# Substitutions in a minibinder against a PIN domain nuclease

The target is a PIN domain nuclease from a toxin-antitoxin system of *Prosthecobacter debontii*.

Target sequence: MNLLLDTQIFIWADQDKGKLSAAVQSAMEDRSNLLFISTASICEMQIKVQLGKLSIRKPLADLIEEYVSRDVLRVVPVYPEHTYALQQLPPLHRDPFDRLIVATALVEHSTILSVDEFVKQYAVPVIG

Starting binder: SEEDELDEFLDELFDRFEEILEDLLQRADSINDQEFELLMEMFQILMAFEQAIEEEGNERHIKRYNKLMKMFAEIFKKVEKRNS

The predicted pose of the binder on its target:
């Protein structure tokens, strides 16, 4: 399966694996699955780091590269087709980064790893 | 309505980006590598919306998009001048 991590799942996977559910951990550890993160999540994390609202163990670019260089994680840029899919989403939730992640999953045919109850209400597969 | 939902989404995104860009513009002479990476990420995301905003034809969104693009250009120019 293609698995798209939401921002919070990535943070927990790096910093506090005990907060991940058994289902999420099993999905991430299954070597037949491909793990993805959106530039939207990277941007959200970088904003929080600059505001002092998120502490990470090393600079975010180096952290992402660590996972990418090990072939553990792949980065998905925000493309124009994601912005078109965004316009088709129902008005369930206002966080622009979360809506971009859902739109990305729709276009890329990915399953989202998330615990967010609003994300679970969209017409996308969710494991959380 | 769907139009109200899109307006609120773009307004929230643009508000978030504008706040950050105003701060970085004031401190352009001292932007570090992490802040520059954030600039590039925000720029990439904003560029992805260009065609959708133009096709929508909403003048308020077009004006805000253009304002943000001008702020990016000014920051990039100051960073380039610092490095020369």
């Amino acid at each position: 399966m293609n698995l798209l991590l939401d921002t919070q799942i990535f943070i927990w996977a790096d910093q506090d694996k005990g907060k991940l559910s058994a289902a999420v951990q099993s999905a991430m550890e299954d070597r037949s699955n491909l793990l993805f993160i959106s530039t939207a999540s990277i941007c959200e994390m970088q904003i929080k780091v600059q505001l002092g609202k998120l502490s990470i163990r090393k600079p975010l670019a180096d952290l992402i590269e660590e996972y990418v260089s090990r072939d553990v994680l792949r980065v998905v840029p925000v493309y124009p087709e994601h912005t078109y899919a965004l316009q088709q989403l129902p008005p369930l939730h206002r966080d622009p980064f979360d809506r971009l992640i859902v739109a990305t999953a729709l276009v890329e045919h990915s399953t989202i790893l998330s615990v967010d109850e609003f994300v679970k209400q969209y017409a996308v597969p969710v494991i959380g | 309505s769907e139009e109200d939902e899109l307006d609120e989404f773009l307004d929230e995104l643009f508000d978030r980006f504008e706040e950050i860009l105003e701060d970085l513009l004031q401190r352009a002479d001292s932007i570090n590598d992490q802040e520059f990476e954030l600039l590039m990420e925000m720029f990439q995301i904003l560029m992805a919306f260009e065609q959708a905003i133009e096709e929508e034809g909403n003048e308020r969104h077009i004006k805000r998009y253009n304002k943000l693009m001008k702020m990016f250009a000014e920051i990039f120019k100051k960073v380039e001048k610092r490095n020369s």

Every structure and binding effect described here is a computed prediction, not a measurement.

## The two binder helices

The first trial, E12S, replaces a glutamate in the binder's first helix that only grazes target R94 and P96. Predicted binding is essentially unchanged. The serine still brushes P96, so the glutamate's charge seems to contribute little. The starting design remains the running best.

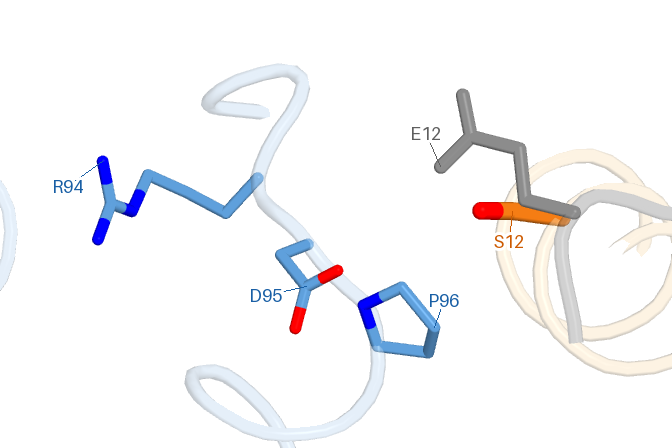
E12S near target R94, D95 and P96, with the old side chain in gray, the new one in orange and target residues in blue. Only one of the repeated predictions is pictured each time, with dashes for its possible hydrogen bonds; the description keeps to bonds found in a majority of the models.

In the second helix, I45W replaces an isoleucine that rests against target T39, C43 and V78. The variant underperforms in silico, and the model cannot place it reliably. A site that fits a compact, branched side chain may have no room for an indole.

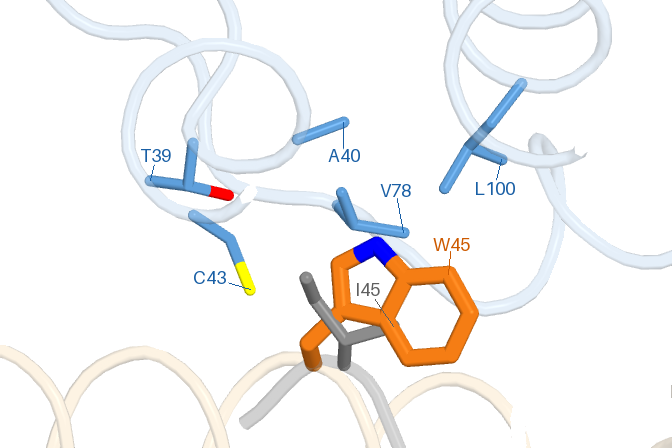
I45W with target T39, A40, C43, V78 and L100.

M42A/A48M alters a methionine at the edge of target C43 and an alanine lying against target V78 and Y79. By the model, this design is far less likely to bind. No dependable complex emerges. Crowding at position 48 is plausible, but the shortened side chain at 42 could also be responsible.

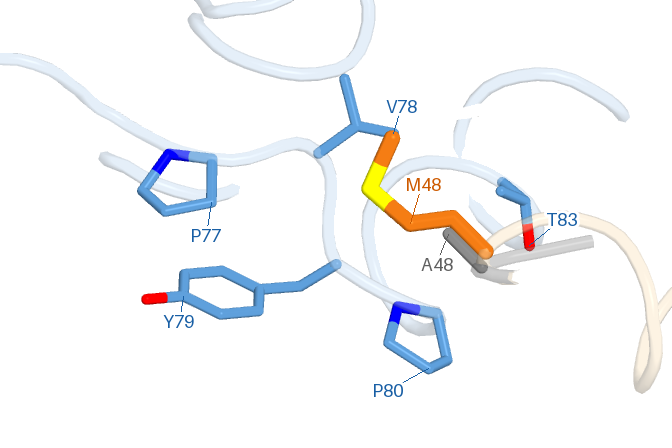
A48M, overlaid on the earlier design's pose, with target P77 to P80 and T83.

F9Y adds a hydroxyl to a first-helix ring nestled among target L86, P96, R99 and L100. Predicted binding is weaker, and the binder's placement becomes uncertain. This largely nonpolar pocket probably offers the hydroxyl neither space nor a good hydrogen-bond partner.

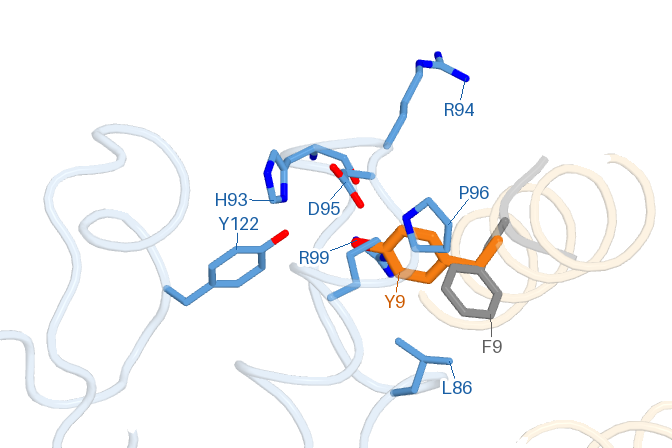
F9Y, overlaid on the earlier design's pose, with target residues including L86, P96 and R99.

## The margins of the interface

E2N/A52L changes an N-terminal glutamate with no lasting target contact and a second-helix alanine that touches target Y84. The pair outperforms the starting design in silico by a wide margin and becomes the running best. L52 reaches target T83 as well as Y84, while N2 lightly meets Q87. The leucine's added nonpolar surface is an appealing explanation, although neither substitution is tested alone.

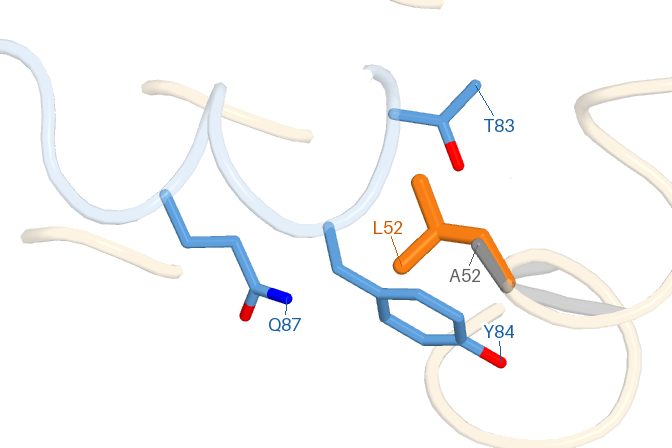
A52L with target T83, Y84 and Q87.

Toward the other end of the second helix, E37F replaces a glutamate that leans on target A61. This variant is superior by the score and is carried forward. The phenylalanine spans target I42, Q46, L60 and A61, suggesting that it covers a mostly hydrophobic patch that a carboxylate suits poorly.

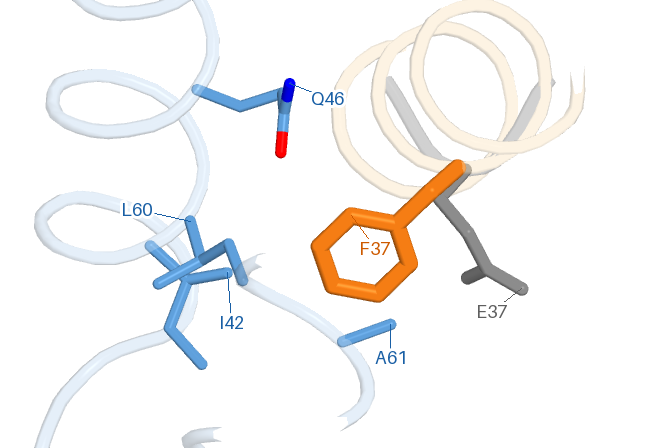
E37F with target I42, Q46, L60 and A61.

The next trial, F37Y/Q44S, modifies that ring and shortens a glutamine that touches target P77 and hydrogen-bonds to the V78 backbone. It underperforms the running best in silico. Y37 keeps I42, L60 and A61 but loses Q46, and S44 only skims V78, apparently too short to make the hydrogen bond. Either loss could account for the result.

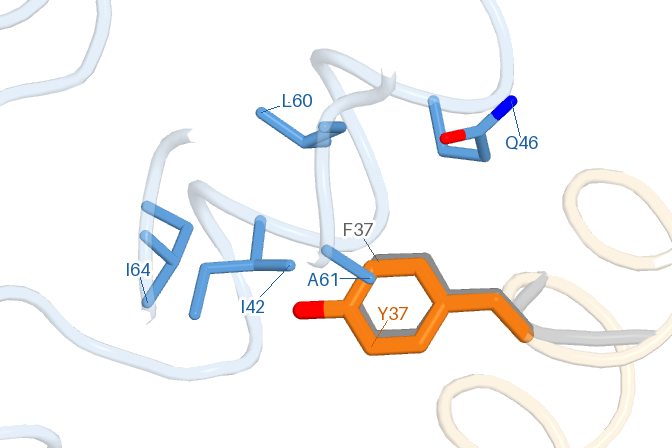
F37Y with target I42, Q46, L60, A61 and I64.

## The first helix and the target loop around R94

E8Q removes the charge from a glutamate that, in the running best, makes only glancing contact with target R94. The model finds binding about as likely as before. The glutamine sits just as loosely, and the charge appears dispensable. Contacts from binder N2 and L6 to target Q87 also disappear without evident cost.

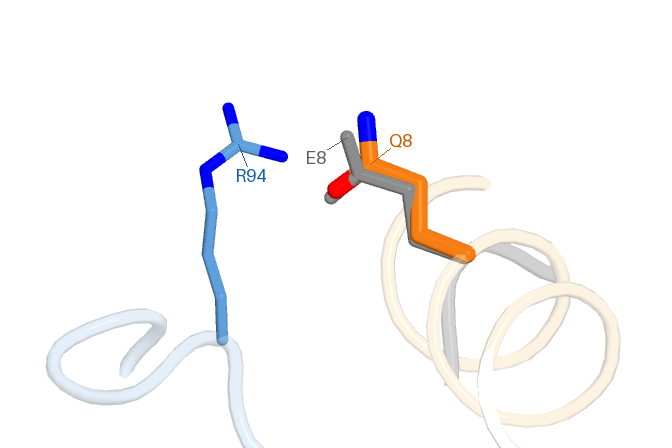
E8Q beside target R94.

E5W/M42K replaces a glutamate resting on target P91 and the methionine bordering target C43. Predicted binding is much weaker. Yet W5 touches both P91 and R99, and K42 lies against C43 and hydrogen-bonds to Q46. Binder F37, meanwhile, loses target I42 and Q46, and new contacts elsewhere suggest a shifted binder. A lysine beside the hydrophobic center may be costly, but its effect cannot be separated from the tryptophan's.

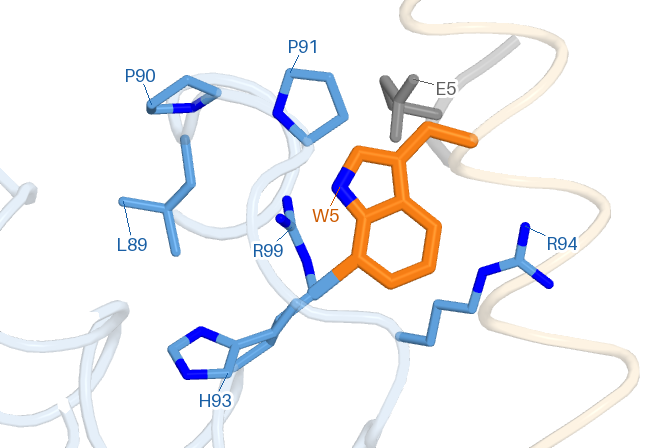
E5W with target L89, P90, P91, H93, R94 and R99.

E5A trims the same glutamate beside target P91 to a methyl group. By the score, the variant is level with the running best. Alanine still reaches P91, so this contact seems to need neither length nor charge.

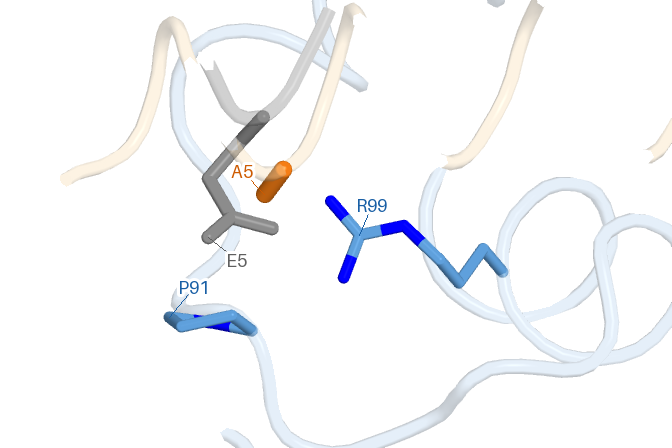
E5A with target P91 and R99.

With E8F, an aromatic ring replaces the glutamate at the fringe of target R94. Performance in silico is about the same. The ring settles against the arginine, but such a peripheral contact apparently adds little.

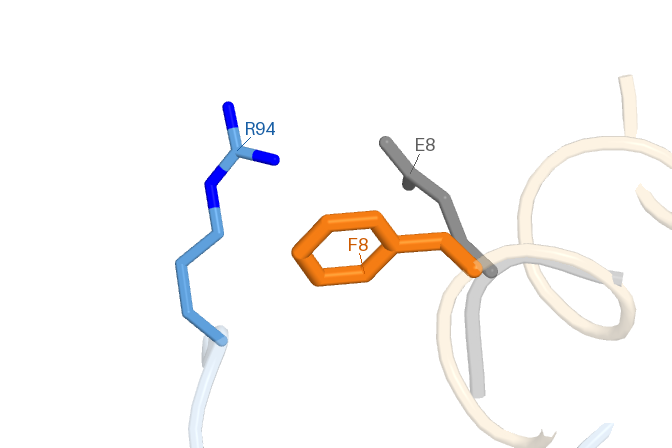
E8F beside target R94.

E5N/E12K changes two glutamates that, in the running best, touch target P91 and P96 respectively. Predicted binding hardly moves. N5 hydrogen-bonds to target R99 and the L89 backbone, while K12 bonds to the R94 backbone but brings its positive charge close to that arginine. Repulsion may offset the new bonds, or they may be worth little where water competes for them.

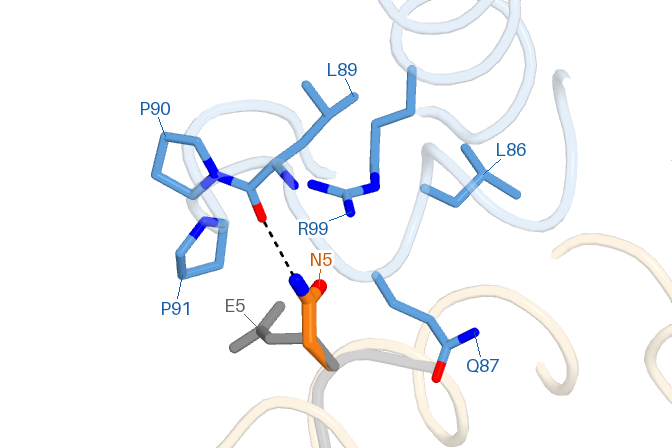
E5N with target L86, Q87, L89, P90, P91 and R99.

## The center of the interface

Q44L/A48Y replaces the glutamine bonded to the target's V78 backbone and the alanine facing V78 and Y79. The result is greatly inferior by the score, and its binding mode is unresolved. Leucine cannot make the hydrogen bond, and tyrosine may be too large for a close approach. Both trials that enlarge A48 fare badly, although each includes a second substitution.

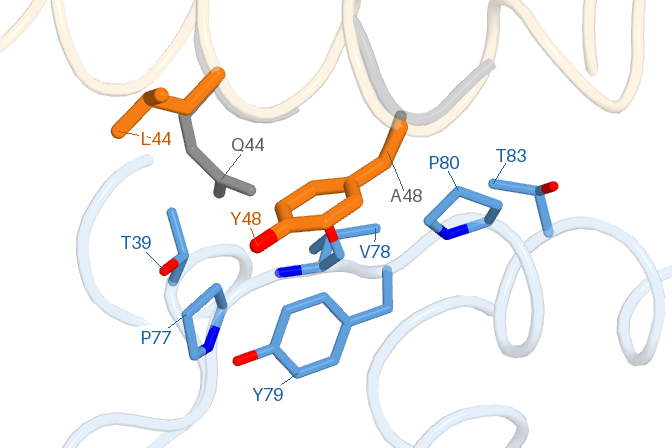
Q44L/A48Y, overlaid on the earlier design's pose, with target T39, P77 to P80 and T83.

E41L/F49L alters a glutamate lying across target T39, I42 and C43 and a phenylalanine contacting target T83, L86 and L100. The model rates this design more likely to bind, and it becomes the running best. L41 keeps the same three neighbors, whereas L49 retains only T83. Elsewhere, binder L13 gains target F97 and binder E5 forms a salt bridge with target R99. Removing a carboxylate from a largely nonpolar surface could explain the gain, though the smaller residue at 49 may also let the helices seat better.

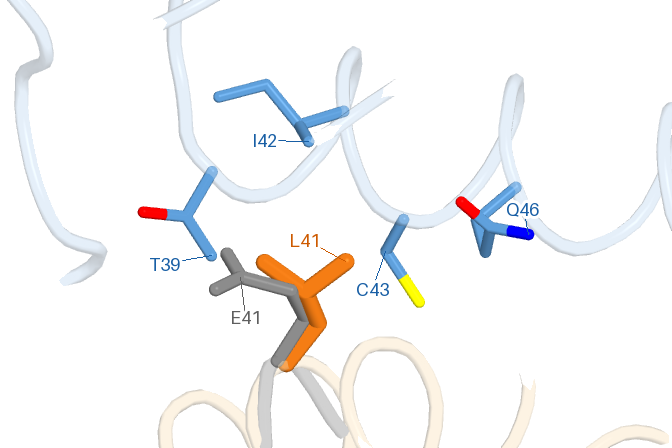
E41L with target T39, I42, C43 and Q46.

E12D shortens the first-helix glutamate next to target P96. Predicted binding stays comparable. Aspartate keeps the contact, in line with this position's tolerance of serine and lysine.

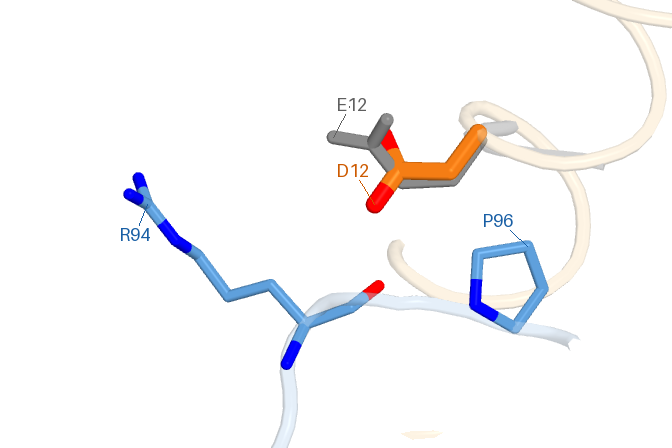
E12D with target R94 and P96.

## The target surface around Q46

S1R/F37A changes the terminal serine, which has no persistent target contact, and the ring covering target I42, Q46, L60 and A61. Binding is less likely, by the model. Neither new residue holds a contact, and the salt bridges from binder E5 and E8 to target R99 and R94 vanish. Uncovering the hydrophobic patch is the likelier cause, given the earlier gain from E37F alone.

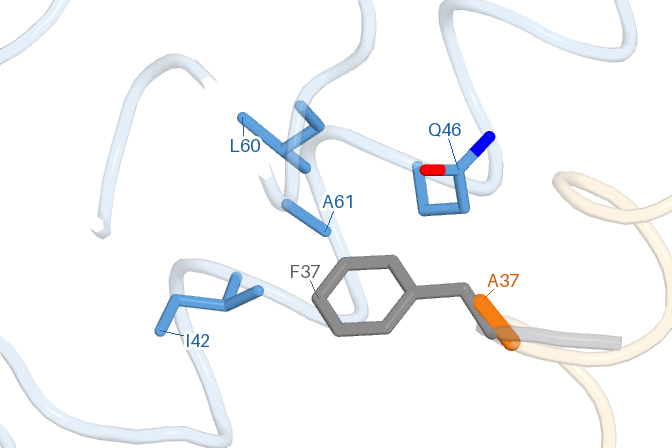
F37A with target I42, Q46, L60 and A61.

L38Y replaces a second-helix leucine set against target Q46 and I47. The variant underperforms sharply in silico. Tyrosine keeps Q46 but exchanges I47 for Q50, suggesting that the longer, rigid side chain cannot occupy the leucine's place and forfeits a valuable hydrophobic contact.

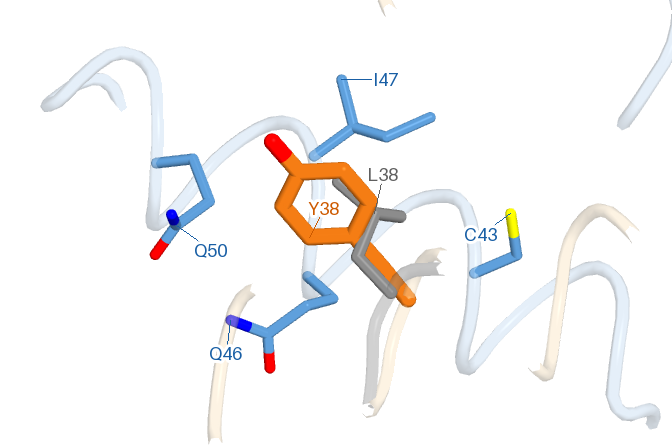
L38Y with target C43, Q46, I47 and Q50.

L13M/Q34W replaces a leucine touching target P96 and F97 and a glutamine that lies against target P59 and hydrogen-bonds to Q46. The pair is inferior by the score. M13 keeps only P96, and W34 only P59. The lost aromatic contact, the lost hydrogen bond or both may be responsible.

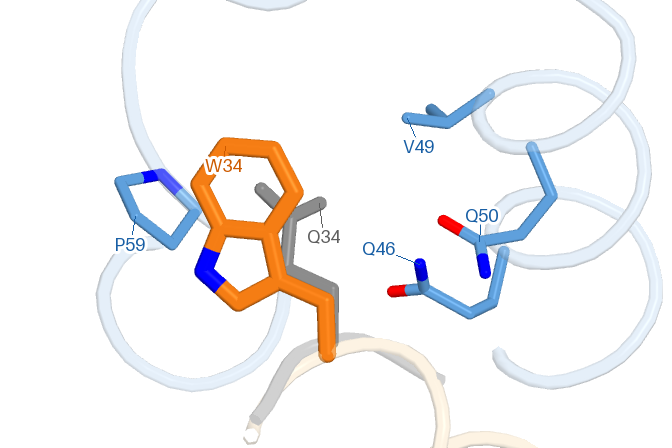
Q34W with target Q46, V49, Q50 and P59.

## What the target wants from a binder

The best design overall carries E2N/E37F/E41L/F49L/A52L. Its predicted binding is much stronger than that of the starting design, and its interface is modelled with confidence.

Final binder: SNEDELDEFLDELFDRFEEILEDLLQRADSINDQEFFLLMLMFQILMALEQLIEEEGNERHIKRYNKLMKMFAEIFKKVEKRNS

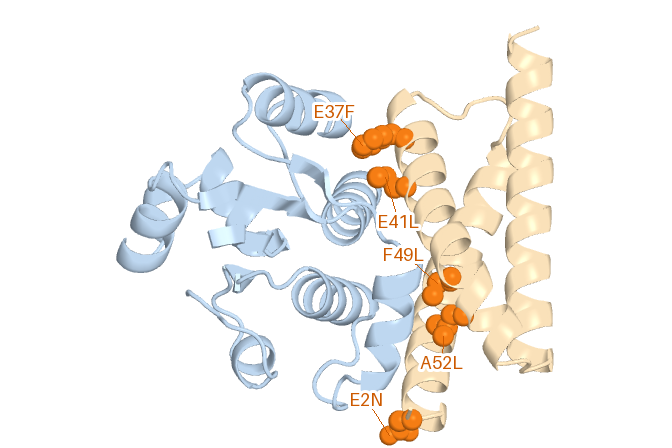
The final complex, with the target in pale blue, the binder in pale orange and side chains that differ from the start as orange spheres.

The predictions favor a closely fitted hydrophobic face on both helices. The clearest evidence, from single substitutions, supports binder F9 in the pocket of target L86, P96, R99 and L100, F37 over target I42, L60 and A61, L38 against target I47, and I45 against target C43 and V78. Paired substitutions suggest leucines at binder positions 41, 49 and 52, covering target T39, I42, C43, T83 and Y84, and the retention of L13 beside target F97.

With the same caution about pairs, the model favors a small residue at binder position 48 and glutamines at 34 and 44, which hydrogen-bond to target Q46 and the V78 backbone. Binder positions 5, 8 and 12 accept varied side chains, and extra contacts there bring no predicted gain. The substitutions to avoid are those that put tyrosine at 9 or 38 or tryptophan at 45, and probably those that strip the ring from 37, enlarge 48 or place a charge at 41 or 42.